# A nanobody against a Thermoprotei methyltransferase domain

One phenylalanine, the last of three in a row, sits on a loop of this target, a methyltransferase small domain-containing protein from Thermoprotei. Its oily ring lies right beside a glutamate, in a site that mixes aromatic and acidic surfaces.

Target sequence: MEVYGVKIYIHPEVYAPSDDTYLLLESLSVPRNAKFLDMGSGTGIVGIYAALHGASFVISIDVNTKASLITQCNAYLNGVPNIVNSVNASLFETLRKKLRFDIIAFNPPYLPVKDKGLLERAWSGGKSGRKIIDRFLNNVSNYLKDNGTLFLVQSSLSNPDKTMKFLRGQGFKTEIVRSKRFFFEEILVIKAYRRS

Starting nanobody: QVQLVESGGGLVRPGGSLRLSCAASGSTFIIGVMGWYRQAPGKQRELVARINDLGLTDYADSVKGRFTISRDNAKNAVYLQMNSLKPEDTAVYYCNAQPYRSRSLDYWGQGTQVTVSS

Folding the sequences together gives this model.
């Protein structure tokens, strides 16, 4: 498929681009030569989009091995294999502590797969959907440049006010830059940045 | 490639009950929203009930208190318990499935007839 100028191979065990993905893409402003972190990369579309729009260095991280493999394949398909670096890891676990990014984007994967092992892991992330988000938030400031920006996709069902309050407590300004209503939830893109 | 198979329709007298079932195949993911729509002859298809993967529900006013939707996430199956059936409930009932956070892509069953008649 081709979406937002990005050519994407789909894998049945990897979350395909959907309206939450598009909302995030529409919110991005990629500075020229940006260092970009695509957390929860899925097919890699967000990081690849960033590379096509001027990012010079992209790390794309996913806990799903198949997502990391298809991300690198899709980077090659789009002519950016030397910019996009796909990593199979959980959140920040493998990143060097001195690494800092201009942009961090995170669409937390809620991927309830029928396989009981993957389904149980998704449900163990909690009814609130905050387990992964809270782990991310506790560490994200360590990997963001002083003038860097965070874009976080979040559901109205997982307490976005708590997220914004936490980020403001860490010195970020926060705003909701885009939202979209679905039947049972509103999906928000939260932008967070520090004072210059 | 998601396929929906409905069952449980039929003929019933006013005041009776039916249970509709629908199972989805061809998806490795739990389907985000599943539900039931109905269409009577000469009328537009209308929502009856829908349910998301967390168990949140939405019912048409005309069926509240009489119909109950439920689902089995592991099977990607959705059920509609229809009680206190009325002649105006007569319609073809369609199963619907929407992938997680998508408004532009959904799947439909072939429909099952429900007839409420004396």
């Amino acid at each position: 498929m081709e979406v937002y100028g990005v050519k994407i191979y789909i894998h049945p065990e990897v979350y395909a681009p959907s309206d939450d993905t598009y909302l995030l893409l529409e919110s991005l402003s990629v500075p020229r030569n940006a260092k970009f972190l695509d957390m929860g990369s899925g097919t890699g579309i967000v990081g690849i989009y960033a590379a096509l729009h001027g990012a010079s260095f992209v790390i794309s991280i996913d806990v799903n091995t198949k997502a990391s493999l298809i991300t690198q394949c899709n980077a090659y398909l789009n002519g950016v294999p030397n910019i996009v670096n796909s990593v199979n890891a959980s959140l920040f676990e493998t990143l060097r502590k001195k690494l800092r990014f201009d942009i961090i984007a995170f669409n937390p994967p809620y991927l309830p797969v029928k396989d009981k092992g993957l389904l149980e892991r998704a449900w163990s992330g909690g009814k609130s959907g905050r387990k992964i988000i809270d782990r991310f938030l506790n560490n994200v400031s360590n990997y963001l440049k002083d003038n860097g920006t965070l874009f976080l996709v979040q559901s109205s069902l997982s307490n976005p006010d708590k997220t914004m309050k936490f980020l403001r407590g860490q010195g970020f300004k926060t705003e909701i830059v885009r939202s979209k209503r679905f039947f049972f939830e509103e999906i928000l893109v939260i932008k967070a940045y520090r004072r210059s | 490639q998601v396929q929906l198979v409905e069952s449980g329709g039929g003929l019933v007298r006013p005041g009776g009950s039916l249970r509709l079932s629908c199972a989805a195949s061809g998806s490795t993911f739990i389907i985000g929203v599943m539900g039931w729509y109905r269409q009577a002859p000469g009328k537009q298809r209308e929502l009856v009930a829908r349910i998301n993967d967390l168990g949140l529900t939405d019912y048409a006013d005309s069926v509240k208190g009489r119909f109950t939707i439920s689902r089995d996430n592991a099977k990607n199956a959705v059920y509609l318990q229809m009680n206190s059936l009325k002649p105006e409930d007569t319609a073809v009932y369609y199963c619907n499935a929407q992938p997680y956070r998508s408004r532009s892509l959904d799947y439909w069953g072939q429909g099952t007839q429900v007839t409420v008649s004396s």

Every structure here is predicted, and every verdict on binding is computed from those structures rather than measured. Numbering is sequential along each chain, with no antibody scheme.

That phenylalanine is the target's F184, following F182 and F183. The nanobody's CDR2 loop starts out against F183 and F184, CDR3 reaches the acidic D19, D20 and E185, and CDR1 lies along P12 to Y15 and L111 to K114. Each trial mutates the template, meaning the best design so far.

## The phenylalanine loop and the CDR1 edge

For this binder, N to V at position 52 together with S to G at position 102 is predicted to hinder binding. In the template, N52 in CDR2 rests on the target's F184, while S102 in CDR3 only grazes S18, D19 and F182. The variant has no reliable pose. Valine adds branching and glycine loosens a backbone, but neither can be blamed separately.

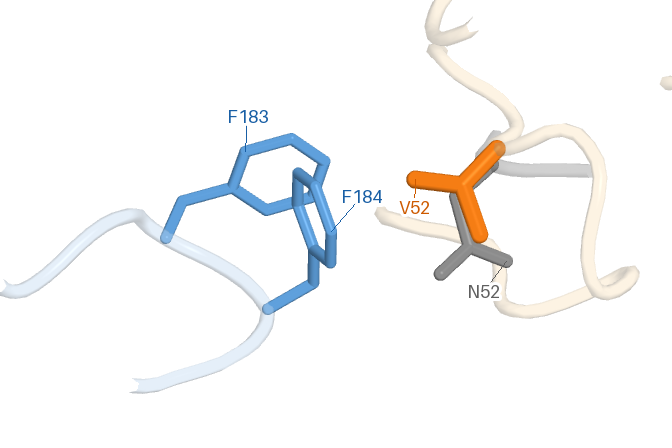
N to V at position 52 near the target's F183 and F184, with the old side chain gray, the new one orange and the target blue. These views use one predicted model apiece and draw its polar contacts as dashes; the text counts only contacts that most of the models share.

The binder bearing I to S at position 30 underperforms the template in the prediction. I30 in CDR1 packs against the target's P112 and shares a backbone hydrogen bond with it. With serine, the binder's placement becomes uncertain. A small polar side chain probably cannot replace isoleucine's nonpolar contact with the proline ring.

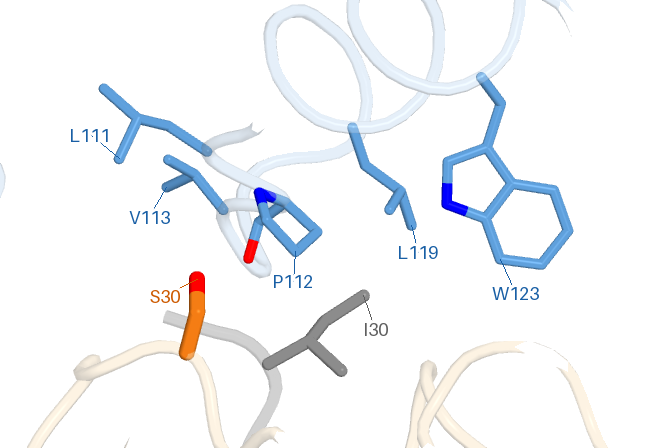
I to S at position 30, laid onto the earlier pose, near the target's L111, P112, V113 and W123.

Changing R to Y at position 50 destabilizes the modelled complex. R50 in CDR2 lies against the target's F183 and F184, where its long, flexible chain and flat charged tip suit aromatic faces. Tyrosine yields no dependable pose, perhaps because a rigid ring cannot follow the same path.

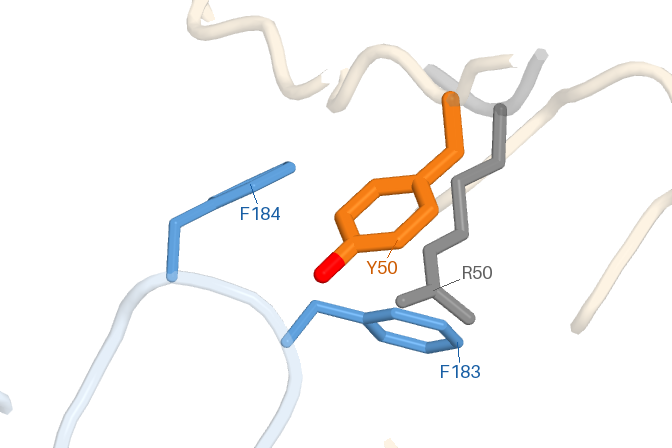
R to Y at position 50 beside the target's F183 and F184.

For this binder, T to I at position 28 is predicted to be binding-neutral. T28 in CDR1 hydrogen-bonds to the backbone of the target's P12. Isoleucine gives that up and packs against E13 and V113, keeping the backbone bond to K114, while the binder's V33 loses touch with F183. Gains and losses appear to cancel, and the template keeps threonine.

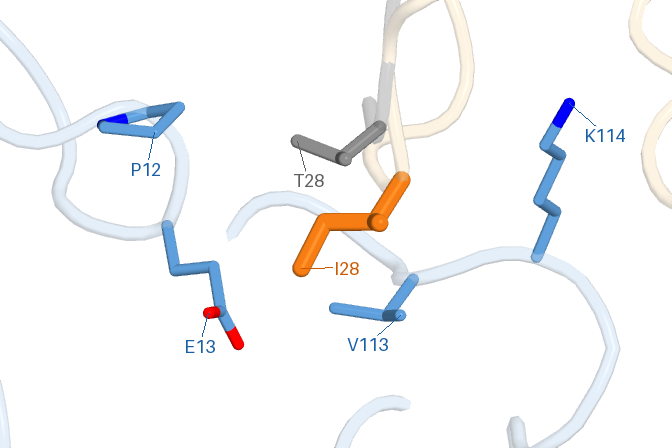
T to I at position 28 among the target's P12, E13, V113 and K114.

The binder bearing V to W at position 33 and R to N at position 50 is predicted to fall short of the template. V33 in CDR1 and R50 both contact the target's F183 and F184, and the double mutant cannot be placed with confidence. Tryptophan may crowd the rings, or asparagine may be too short to reach them. The starting design remains the template.

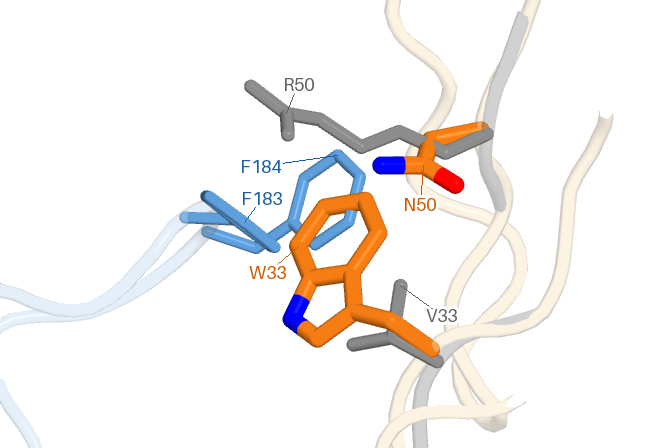
V to W at position 33 and R to N at position 50, laid onto the earlier pose, beside the target's F183 and F184.

Changing D to Y at position 58 greatly stabilizes the predicted complex. D58 in CDR2 touches only the target's F184, whereas tyrosine covers both F183 and F184, though the binder's V33 slips off F183. Replacing a short, water-loving carboxylate with a broad ring likely suits this oily surface. Y58 joins the template.

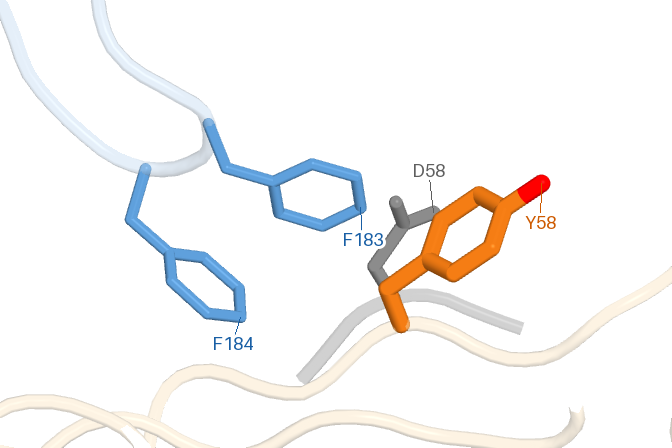
D to Y at position 58 against the target's F183 and F184.

## The acidic patch and the flanking loops

For this binder, R to Y at position 103 is expected to help binding. In the current template, R103 in CDR3 simply packs on the target's F182. Tyrosine keeps that contact and adds a hydrogen bond to E185, along with a backbone hydrogen bond to D19. A ring tipped with a hydroxyl seems well matched to a spot where an aromatic residue and an acid meet. Y103 is carried forward.

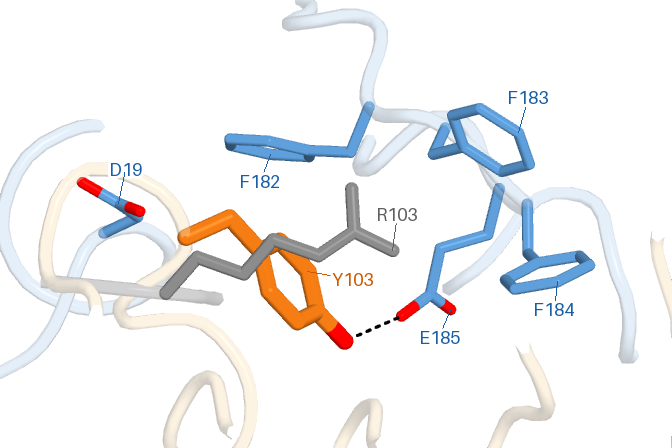
R to Y at position 103 near the target's D19, F182 and E185.

The binder bearing I to W at position 30 trails the template in predicted binding. I30 by now rests on the target's V113. Tryptophan instead spreads across E13, V14, Y15 and L111 and hydrogen-bonds to the backbone of P12 and V14. Meanwhile the binder's T28 loses its bond to P12, and its F29 leaves V14. The big ring appears to displace its own neighbors, so a busier residue need not make a better interface.

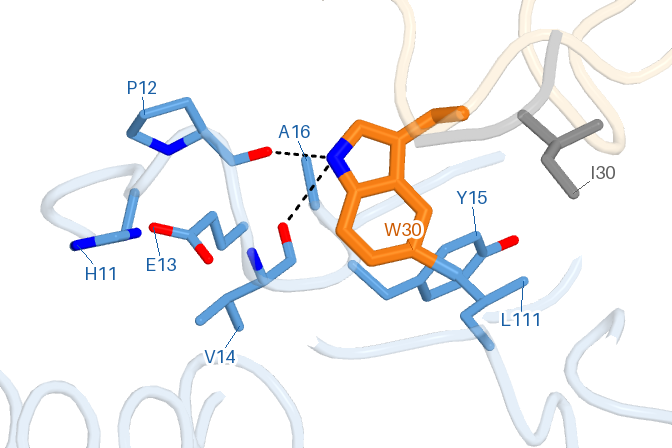
I to W at position 30, with the old binder laid onto the new pose, near the target's P12 to Y15 and L111.

Changing S to V at position 102 and Y to F at position 103 sharply destabilizes the modelled complex. The template's S102 hydrogen-bonds to the target's S18, and its Y103 to E185. Both mutations remove a hydroxyl, and no trustworthy pose remains. Losing those polar links is a plausible cause, although the trial cannot apportion the damage.

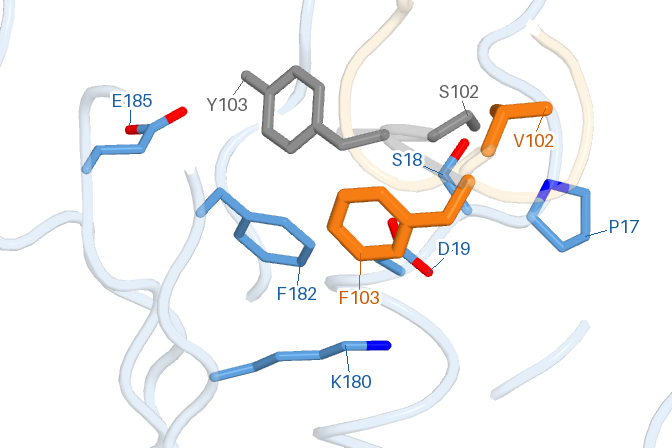
S to V at position 102 and Y to F at position 103, laid onto the earlier pose, near the target's S18, D19, F182 and E185.

For this binder, D to E at position 53 together with Y to R at position 58 is predicted to help binding. In CDR2, D53 only brushes the target's Y110, while the longer glutamate packs against L111. R58 covers F183 and F184 as tyrosine does, and its positive charge may interact well with the rings. Either mutation could account for the gain, and both enter the template.

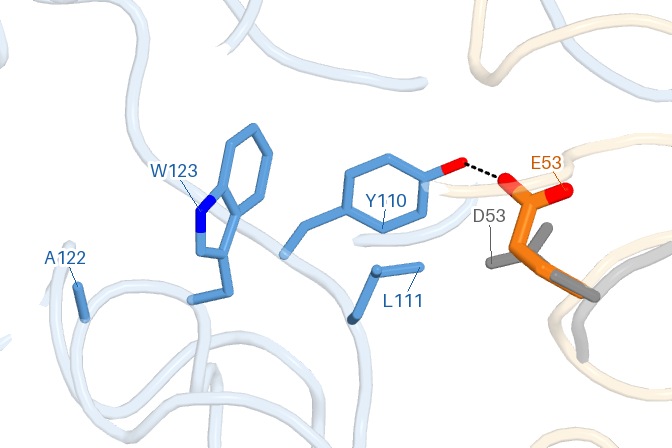
D to E at position 53 near the target's Y110, L111 and W123.

The binder bearing Y to L at position 103 falls far below the template in the prediction. Leucine keeps the backbone bond to the target's D19 and packs on D19, K180 and F182, but loses all contact with E185. The binder's S102 gives up its bond to S18, and its F29 leaves E13. New contacts from the binder's Y100 and R101, including backbone bonds to S18, do not compensate. Nonpolar bulk alone seems insufficient here.

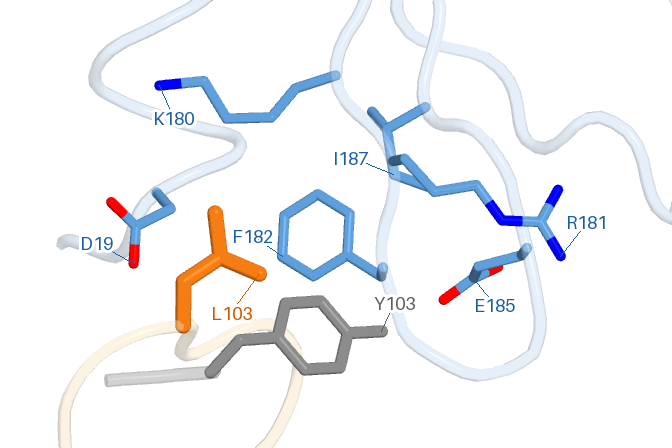
Y to L at position 103 near the target's D19, K180, F182 and E185.

## Around the rim and along CDR2 and CDR3

Changing S to N at position 27 leaves the predicted stability of the complex about the same. S27 in CDR1 hardly reaches the target's P12, and asparagine packs against it. This contact is probably too peripheral to matter, and serine stays.

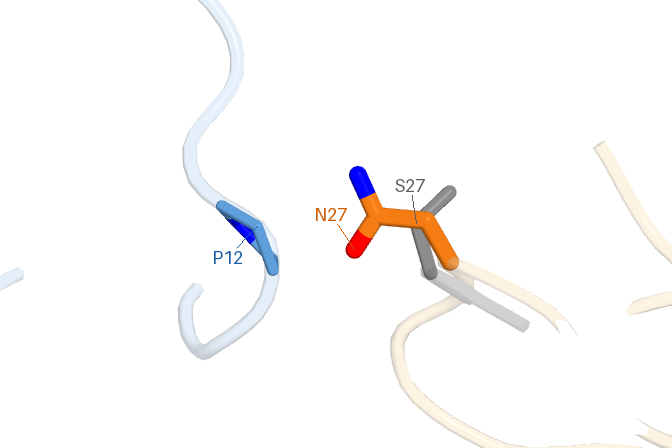
S to N at position 27 beside the target's P12.

For this binder, Y to H at position 103 is predicted to hinder binding severely. Histidine retains much of what tyrosine does: packing on the target's F182 and E185, a hydrogen bond to E185 and the backbone bond to D19. However, it no longer packs on D19. The binder's R101 loses its salt bridge with E185 while gaining a hydrogen bond to N107, and its S102 lets go of S18. A bond to E185 is therefore not enough; tyrosine's size and reach may also keep the rest of CDR3 aligned.

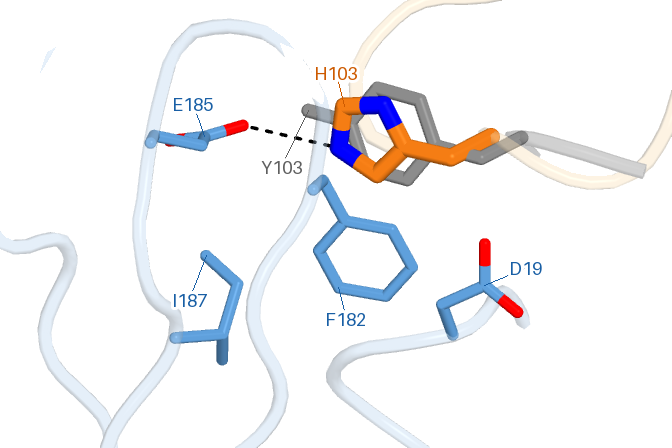
Y to H at position 103 near the target's D19, F182, E185 and I187.

The binder bearing I to F at position 51 is predicted to do much worse than the template. I51 in CDR2 makes only glancing contact with the target's F184, yet the variant has no credible pose. The contacts do not explain this. Position 51 usually points into a nanobody's core, so a larger ring might disturb the loop from beneath.

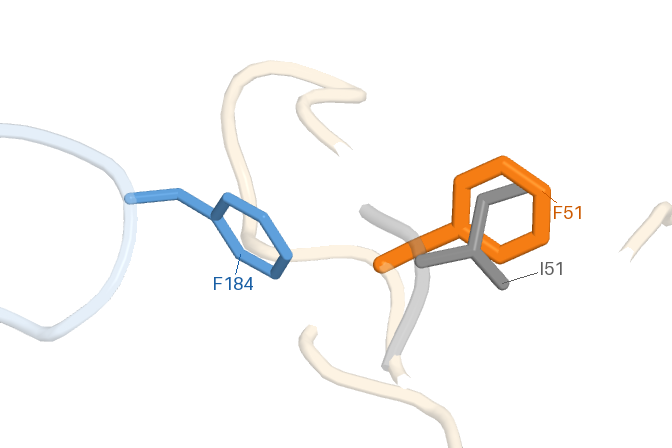
I to F at position 51, laid onto the earlier pose, near the target's F184.

Changing R to D at position 58 strongly destabilizes the computed complex. Aspartate still touches the target's F183 and F184, but the binder's L56 loses L157, its F29 loses E13 and its Y103 stops packing on D19, while its T28 gains contact with P12. Both tyrosine and arginine have beaten aspartate here, suggesting that these rings prefer a large, flat group to a small negative one.

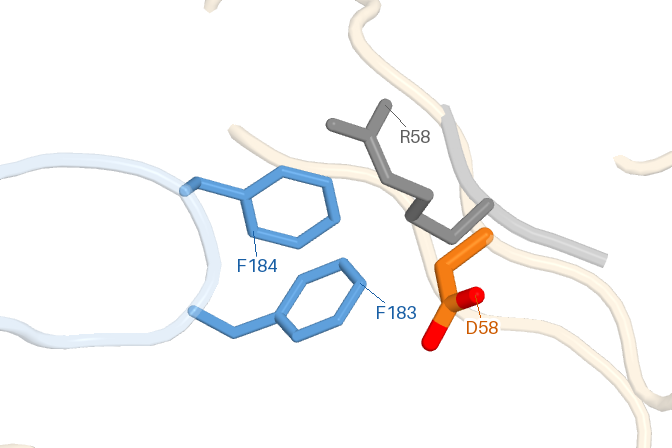
R to D at position 58 against the target's F183 and F184.

## The whole interface

The best design comes from the tenth trial and carries D to E at position 53, D to R at position 58 and R to Y at position 103. Its predicted binding is far better than the starting nanobody's, and its interface is modelled with confidence.

Final nanobody: QVQLVESGGGLVRPGGSLRLSCAASGSTFIIGVMGWYRQAPGKQRELVARINELGLTRYADSVKGRFTISRDNAKNAVYLQMNSLKPEDTAVYYCNAQPYRSYSLDYWGQGTQVTVSS

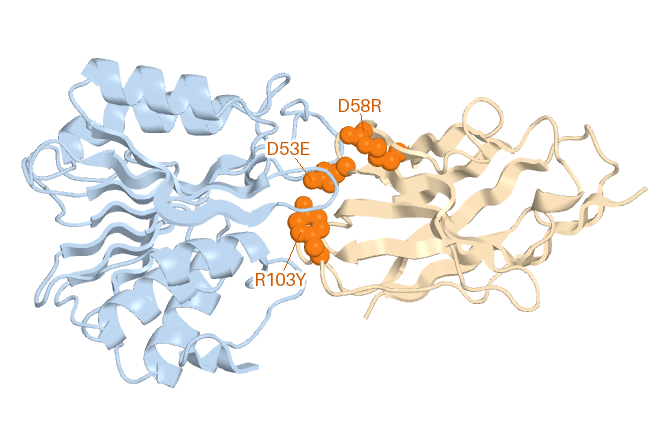
The final complex, with the target pale blue, the binder pale orange and side chains that differ from the start as orange spheres.

The predictions favor a binder that surrounds the target's F183 and F184. Binder position 50 does best with arginine among the residues tried, and position 58 with arginine or tyrosine, supported by V33, N52, L56 and the framework's L47.

At the acidic patch, they favor tyrosine at binder position 103, packing on the target's F182 while hydrogen-bonding to E185. Beside it, the binder's S102 bonds to S18, and its R101 forms salt bridges with D20 and E185. The binder's F29, I30, E53, L54 and Y100 cover the largely nonpolar surface around the target's Y110, L111 and W123, with a medium-sized hydrophobic side chain preferred at position 30. F29, L54, Y100 and R101 are never mutated, so their importance is inferred from contacts alone.

Binder positions 27 and 28 tolerate the changes tried. The predictions argue against aspartate at 58, leucine or histidine at 103, removing both hydroxyls at 102 and 103, serine or tryptophan at 30, and aromatic replacements at 50 or 51.